# An antibody Fv against a peptidoglycan binding-like domain

The starting design was an antibody Fv that sat against a largely loop-built surface of a peptidoglycan binding-like domain-containing protein from Hyphomicrobiaceae. Nothing was measured in a laboratory; structures and outcomes alike were computed.

Target: MPCRPGSGPVEVCDGPPIRSNLRRGDNNDQVKTLQCTLKTYYGADLEVDGDFGRGTQAAVRAFQKKNGLSADGVVGNKTLEALL

Starting design: VH: EVQLQQSGPELVQPGASVKISCKTSGYTGTYKFYHWVKQSHGKSLEWIGGIDSEDDKASYKQSFKDKATLTVDKSSSTAYMELNSLTSEDSAVYYCATTSLAYWGQGTLVTVSA VL: DILLTQSPAILSVSPGERVSFSCRASQSVINRLHWFQQRINGSPRLLIEYASILKSGIPSRFSGSGSGTDFTLTINSVESEDIADYYCQQDESEVLTFGSGTKLEIK

Structure prediction before any mutation:
Amino acid sequence: MPCRPGSGPVEVCDGPPIRSNLRRGDNNDQVKTLQCTLKTYYGADLEVDGDFGRGTQAAVRAFQKKNGLSADGVVGNKTLEALL
Amino acid sequence: EVQLQQSGPELVQPGASVKISCKTSGYTGTYKFYHWVKQSHGKSLEWIGGIDSEDDKASYKQSFKDKATLTVDKSSSTAYMELNSLTSEDSAVYYCATTSLAYWGQGTLVTVSA
Amino acid sequence: DILLTQSPAILSVSPGERVSFSCRASQSVINRLHWFQQRINGSPRLLIEYASILKSGIPSRFSGSGSGTDFTLTINSVESEDIADYYCQQDESEVLTFGSGTKLEIK
């Protein structure tokens, strides 16, 4: 389940790559990439607005639980590796 | 682009209160975290506190807990900061900012006269 | 509160020179260290977020590096429009803090 365009030519989520810890309160284009990735590749019901709010936090926690990660709602290195 | 418009300058007497507004426009999202920052003349930036527009939870730097009160009106996309019991030490420019401090208001000058 | 110590207080350089600004945190902020420019009579302007990510619209002569406690902002070739105060800021803790600032002067 790739978090960015795979080896194919189709790019579904345009935006800067996720390179940073992202968490509730963050508002930037990396958050848009995160939201799009969660929505497109992992079925989250999210608006891609760049606002890391309650909905994005819940989606990250759900993804973390499903992947055996600590469900802290923070997109750190381990969560990012699982998303990619 | 996103704009934050702050209320105009305030000239007040010691002991008074002021309420500064910060209206966000041009933003398509509904969630914002508003930050408030003090800058005394010729000095560095000092974070006062911030407020989460989804749960109305405010956080304050310890030194401002008894000085500032933060509120938000989600329907008008407007954040407010009330400063109470003003002294000359409160004379400063006050900024609001949002979107991880990417967007800043123009600043509100508060002058506390003797 | 996490103390951010900026050095030096004043940098005085000639146009075209490379300049670096230092920011040190009293405890780790991981990569949540951001850099701001403030020109005279202006609002702060976000230049670099998360230590090294250049904001859209900021000239490529600006760059950032570091992690943990030790961070650097660099201007590759200083221009006259870069005359300003520069601040580092962290948001790893719930209480945000700014550095004391470094003033850039062009000789």

HC and LC mark the binder's heavy and light chains, each numbered sequentially rather than by an antibody scheme.

HC Asp52 and Glu54 formed salt bridges with target Arg24, LC Glu92 with target Arg23, and LC Arg32 with target Asp26. LC Tyr50 lay against target Ser20 and hydrogen-bonded to target Asp26. HC Tyr27 and Tyr31 covered the target's Asp51–Gly53 stretch, while HC Thr99 and Ser100 met target Asn27. Each candidate was made from, and compared with, the best design so far, called the parent.

## The salt bridges and neighbouring tyrosines

The first candidate, HC E54D with LC R32Y, was predicted to diminish binding sharply. In the parent, HC Glu54 paired with target Arg24 and LC Arg32 with target Asp26. Aspartate has a shorter reach and tyrosine lacks a positive charge, so both bridges may have suffered, although the candidate could not be placed reliably on the target.

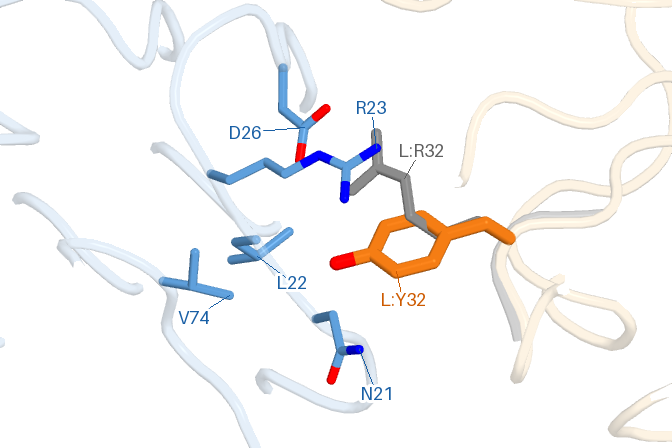
LC R32Y laid onto the parent's pose, with the old side chain gray, the new one orange, and target residues including Asn21, Arg23 and Asp26 blue. In every panel, a dashed line is a polar contact in that particular model; the description keeps to bonds found in a majority of the models.

Combining LC R32T with LC E92S was predicted to be strongly deleterious. The original residues offered opposite charges to target Asp26 and Arg23, respectively. No dependable pose emerged, but short, neutral hydroxyl side chains could have replaced neither salt bridge.

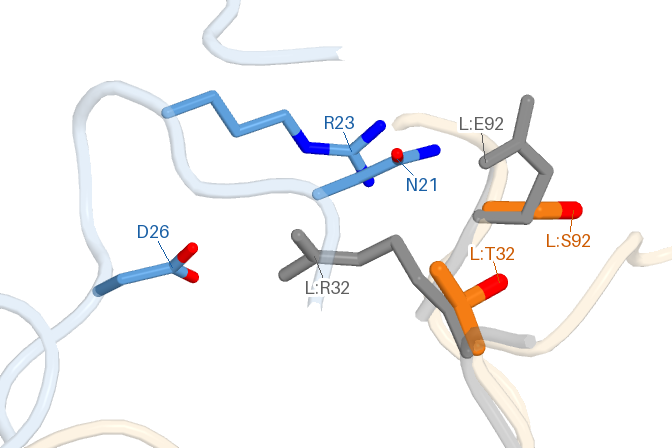
LC R32T and E92S superimposed on the parent's pose near target Asn21, Arg23 and Asp26.

HC Y27R with HC Y31D underperformed in silico. HC Tyr27 had packed against and hydrogen-bonded to target Asp51, and HC Tyr31 had rested on target Gly25, Phe52 and Gly53. Exchanging two flat rings for charged groups probably cost packing, though the new arrangement remained uncertain.

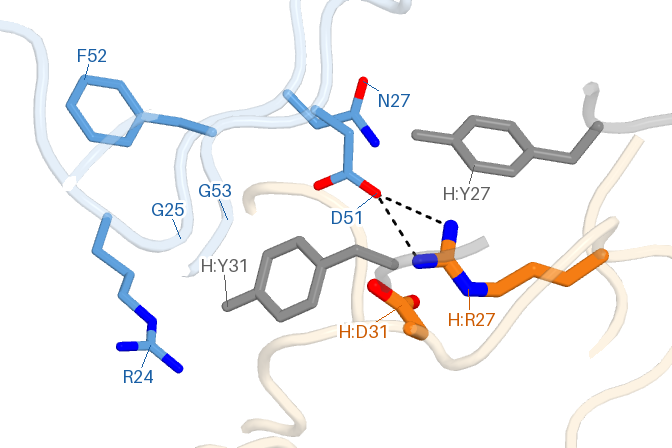
HC Y27R and Y31D beside target Gly25, Asp51, Phe52 and Gly53.

With LC Y50P alone, the modelled interface deteriorated severely. Proline has neither the ring that lay on target Ser20 nor the hydroxyl to bond with target Asp26, and it restricts the backbone. Without a trustworthy pose, lost contacts could not be distinguished from distortion of CDR-L2.

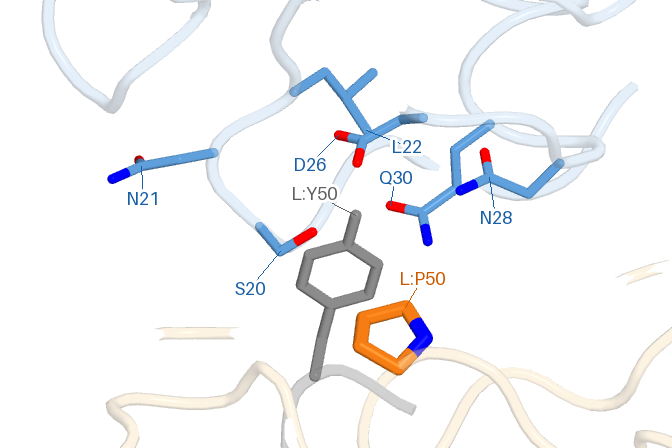
LC Y50P with target Ser20, Leu22, Asp26 and Asn28.

HC Y31F was predicted to be neutral, and the parent was retained. Lacking its hydroxyl, the ring left its former packing site and only grazed target Asn27 and Asp51. Meanwhile, HC Lys32 gained a hydrogen bond to the backbone of target Asp51, and HC Asp55 a salt bridge with target Arg54, which may have offset the loss.

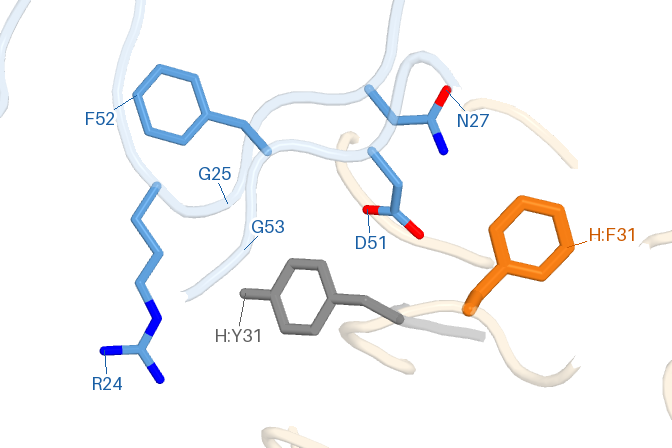
HC Y31F near target Gly25, Asn27, Asp51 and Phe52.

HC Y31W together with HC S100G was predicted to destabilize the complex. The larger indole may have fitted poorly where tyrosine lay, while glycine removed the hydroxyl of a serine that had bonded to the backbone of target Asn27. The pose was too uncertain to support either explanation over the other.

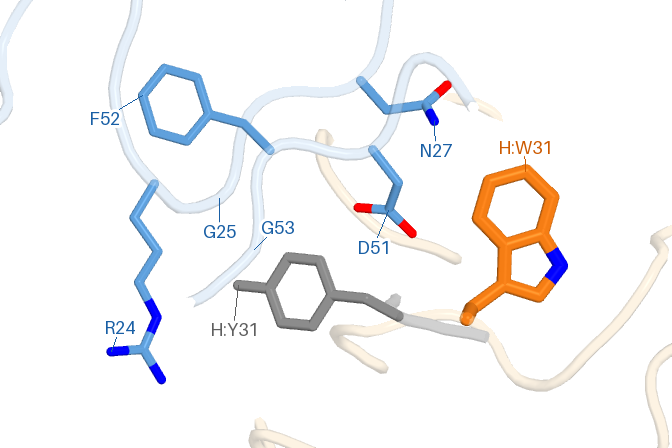
HC Y31W alongside target Gly25, Asn27, Phe52 and Gly53.

The single change HC E54V underperformed by a wide margin in silico. Glutamate had bridged to target Arg24 and both packed against and hydrogen-bonded with target Arg54. Valine yielded no reliable pose, suggesting that a short hydrophobic side chain was ill suited to this pair of arginines.

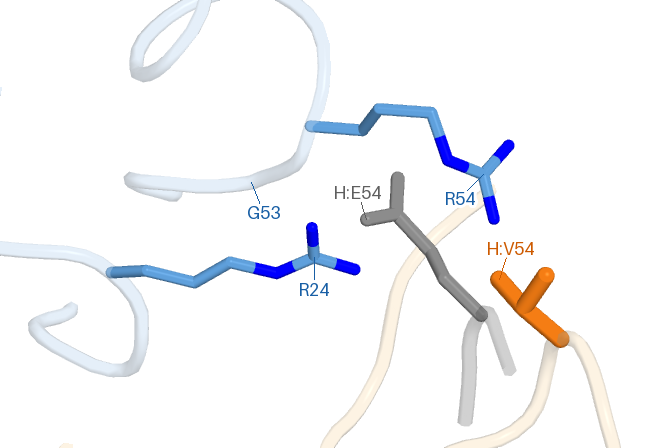
HC E54V overlaid on the parent's pose with target Arg24, Gly53 and Arg54.

LC Y50N with LC E92R was predicted to diminish binding greatly. Asparagine removed the ring beside target Ser20, and arginine put a positive charge where glutamate had paired with target Arg23. Repulsion and lost packing were both plausible, but no convincing pose was found.

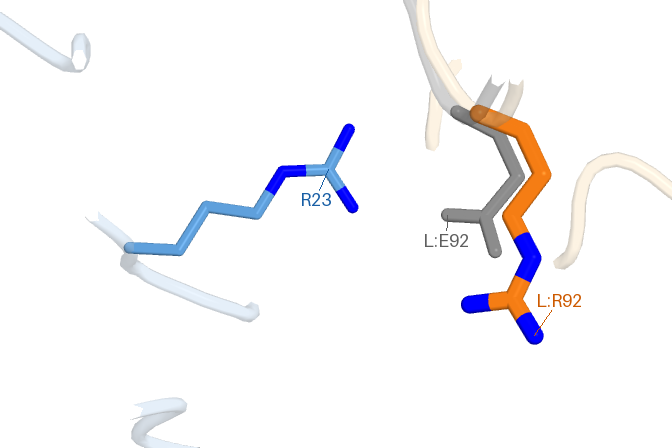
LC E92R placed on the parent's pose next to target Arg23.

## The margins of the binding site

When HC F33T and HC T99G were introduced together, the modelled interface improved, and this candidate became the parent. HC residue 33 only brushed target Gly25 before and after, while glycine gave up most of the packing of HC Thr99 on target Asn27. The contacts did not explain the gain; smaller side chains may have let the loops settle more comfortably.

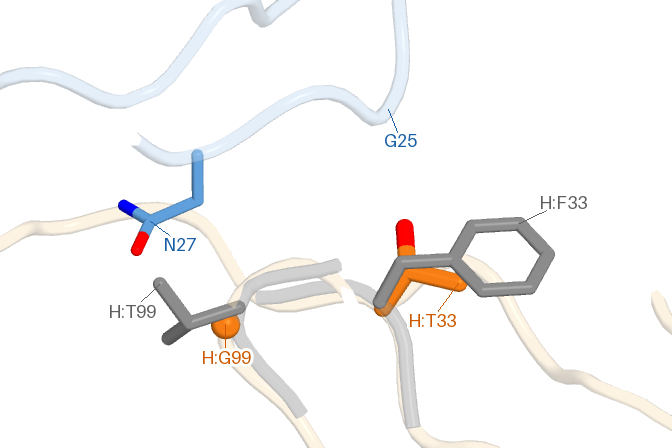
HC F33T and T99G with target Gly25 and Asn27.

HC G29A with LC Y50E was predicted to be deleterious. LC Tyr50 had been bonding to target Asp26 and Asn28, whereas glutamate bonded only to target Ser20 and may have been repelled by the aspartate. HC Ala29 made no lasting contact, and HC Tyr27 and Tyr31 lost their hold on target Asp51 and Gly25, respectively. New packing of LC Ile53 on target Arg19 evidently did not compensate.

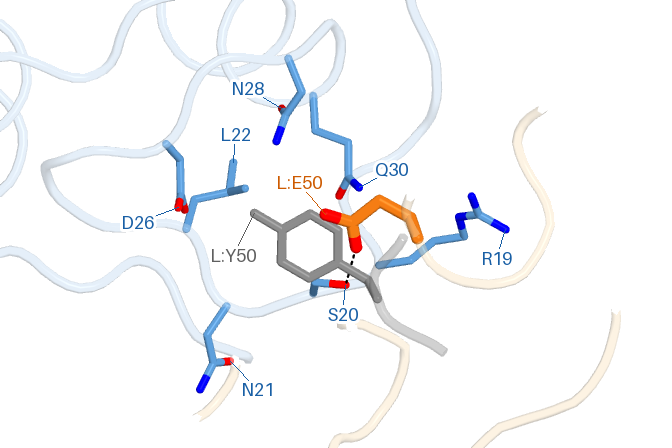
LC Y50E among target Arg19, Ser20, Asp26 and Asn28.

HC L101F left the modelled interface about as good as before and was not kept. Neither leucine nor phenylalanine touched the target consistently. Elsewhere, a new hydrogen bond from LC Glu92 to target Asn21 may have balanced the lost packing of LC Tyr50 on target Ser20.

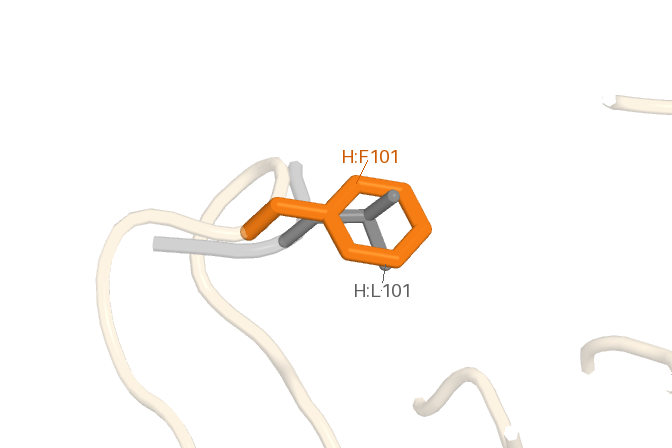
HC L101F, with no target residue near enough to be drawn.

HC S53V with LC L96Y was predicted to boost binding, and both changes were carried forward. Neither position held a persistent target contact before or after, so the effect was probably indirect. CDR-H1 changed its grip: HC Lys32 gained a salt bridge with target Asp49 and hydrogen bonds with target Asp51, as HC Tyr27 released that residue and HC Tyr31 left target Gly25. The contributions of the two changes could not be separated.

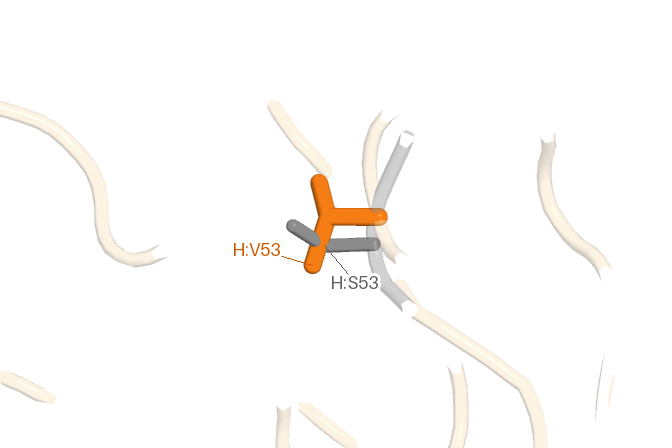
HC S53V, with no target residue within drawing range.

## The light chain along the target's Arg19–Asp26 loop

LC R32Q with LC S52K was predicted to destabilize the complex severely. LC Arg32 had packed on target Asn21 and Arg23, bonded to the former's backbone and bridged to target Asp26. Glutamine can hydrogen-bond but cannot supply that charge. The lysine also added positive charge near target Arg19, so either change could have contributed, and the pose was unresolved.

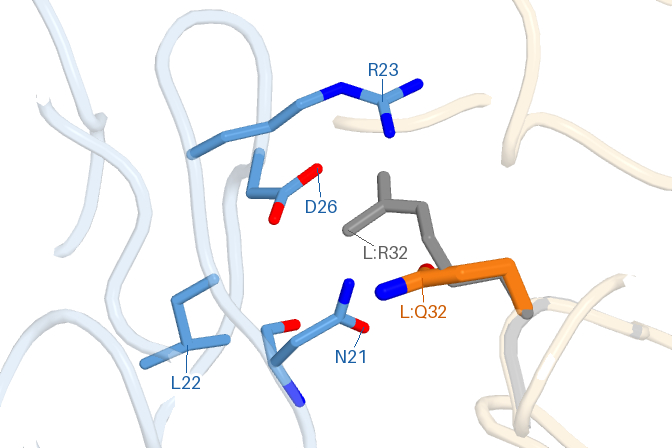
LC R32Q laid over the parent's pose near target Asn21, Arg23 and Asp26.

LC N31D outperformed the parent in silico and replaced it. Asparagine had packed against and bonded to target Ser20; aspartate instead packed on target Asn21 and bonded to its backbone. Further packing appeared between LC Ile30 and target Asn21, LC Glu49 and target Asn28, and LC Tyr50 and target Leu22. A carboxylate is a good acceptor for a backbone NH, and it may have seated the light chain more closely along this arginine-rich loop.

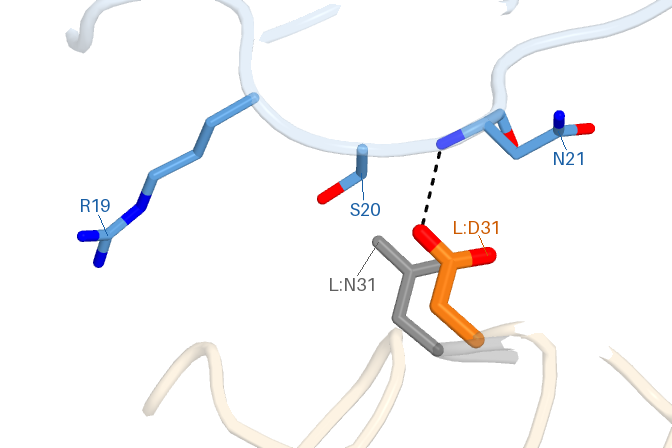
LC N31D beside target Arg19, Ser20 and Asn21.

With HC Y27F and LC D91L, the modelled interface deteriorated. Leucine removed a negative charge lying close to target Asp26, which might have seemed helpful, but the bond from the LC Asp91 backbone to target Arg23 disappeared too. LC Glu49 lost its packing on target Asn28, and HC residue 27 its faint contact with target Asp49. These losses apparently outweighed new packing of HC Ser100 on target Asp26 and Asn27.

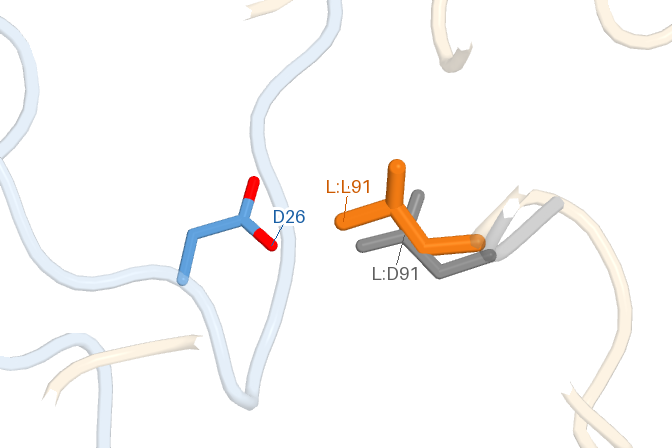
LC D91L next to target Asp26.

## The acidic side chains of both chains

HC Y31T with HC D52E was predicted to be highly deleterious. Glutamate preserved the salt bridge to target Arg24, and threonine lost only glancing contacts with target Asn27 and Asp51. The contacts hardly accounted for so large an effect; strain from the longer acid or loss of the ring's support within the binder were both possible.

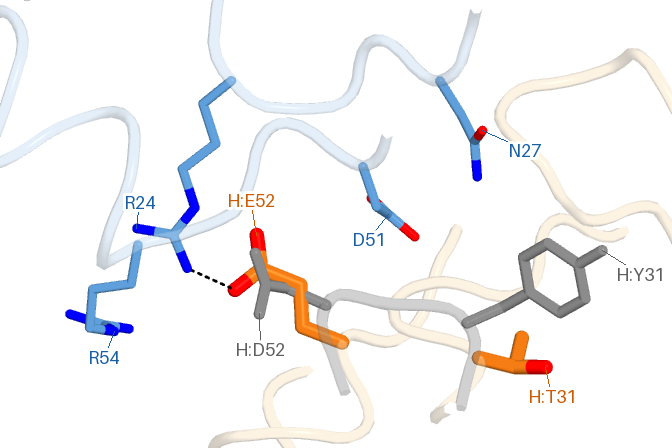
HC Y31T and D52E with target Arg24, Asn27, Asp51 and Arg54.

The candidate carrying LC D31H and LC E49N underperformed badly in silico. Histidine lost the hydrogen bond and packing at target Asn21, and asparagine, at a framework position, scarcely reached target Asn28. The packing that LC Ile30 and Tyr50 had gained with LC N31D also vanished. The light chain seemed to have loosened, despite new bonds from HC Ser100 to the backbones of target Gly25 and Asn27.

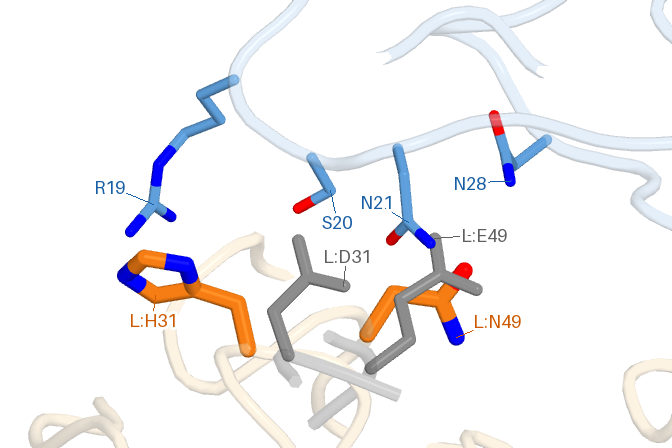
LC D31H and E49N near target Arg19, Ser20, Asn21 and Asn28.

HC E54Y was predicted to diminish binding steeply. Tyrosine still lay against target Arg54 but lost the hydrogen bonds to it and the salt bridge with target Arg24. HC Lys32 also lost its bonds to target Asp49 and Asp51, although HC Ser100 gained bonds to the target backbone. As with valine, packing seemed a poor substitute for a well-placed carboxylate.

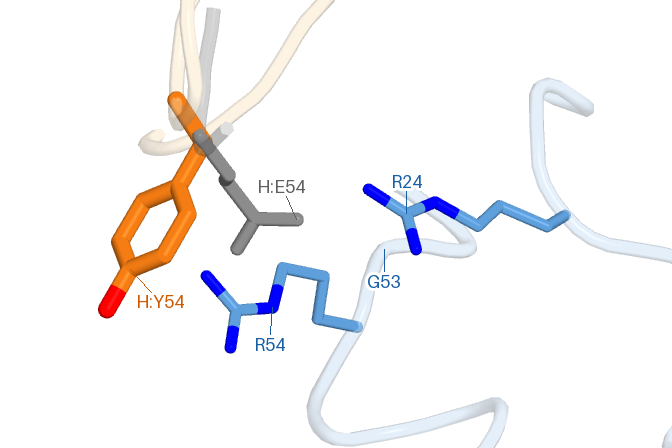
HC E54Y facing target Arg24, Gly53 and Arg54.

## The interface as a whole

The best design was the LC N31D candidate, which also carried HC F33T, S53V and T99G and LC L96Y. It far outperformed the starting design in silico, and its interface was predicted with confidence.

Final design: VH: EVQLQQSGPELVQPGASVKISCKTSGYTGTYKTYHWVKQSHGKSLEWIGGIDVEDDKASYKQSFKDKATLTVDKSSSTAYMELNSLTSEDSAVYYCATGSLAYWGQGTLVTVSA VL: DILLTQSPAILSVSPGERVSFSCRASQSVIDRLHWFQQRINGSPRLLIEYASILKSGIPSRFSGSGSGTDFTLTINSVESEDIADYYCQQDESEVYTFGSGTKLEIK

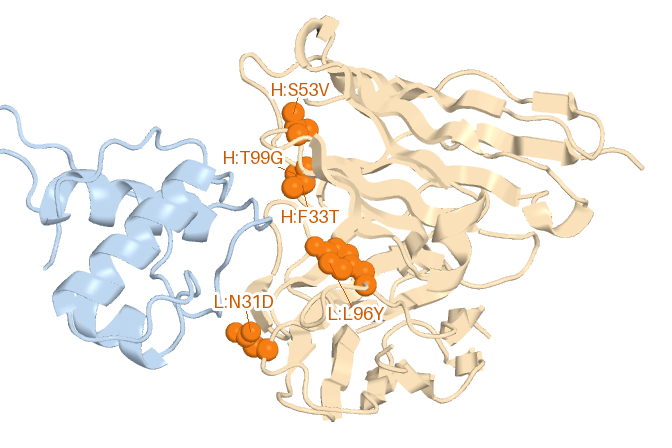
The whole final complex, with the target pale blue, the binder pale orange and side chains that differ from the start as orange spheres.

The predictions favored a binder that matched the target's exposed charges and hydrogen-bonded to its backbone. Target Arg24 was met by HC Asp52, Glu54 and Asp55, and target Arg23 by LC Glu92 and the backbone of LC Asp91. Basic residues answered the target's acids, LC Arg32 at Asp26 and HC Lys32 at Asp49. Single changes gave the clearest support for glutamate at HC 54, aspartate at LC 31 and tyrosine at LC 50; the other preferences rested on contacts or paired changes.

At the margins, the predictions favored smaller residues at HC 33 and 99 as a pair, and HC Val53 together with LC Tyr96, while tolerating phenylalanine at HC 31 or 101. They argued against neutralizing or reversing the salt-bridging charges and against removing the ring at LC 50. They also counselled caution over the length of the CDR-H2 acids, since both candidates that included an exchange between aspartate and glutamate there fared far worse in silico.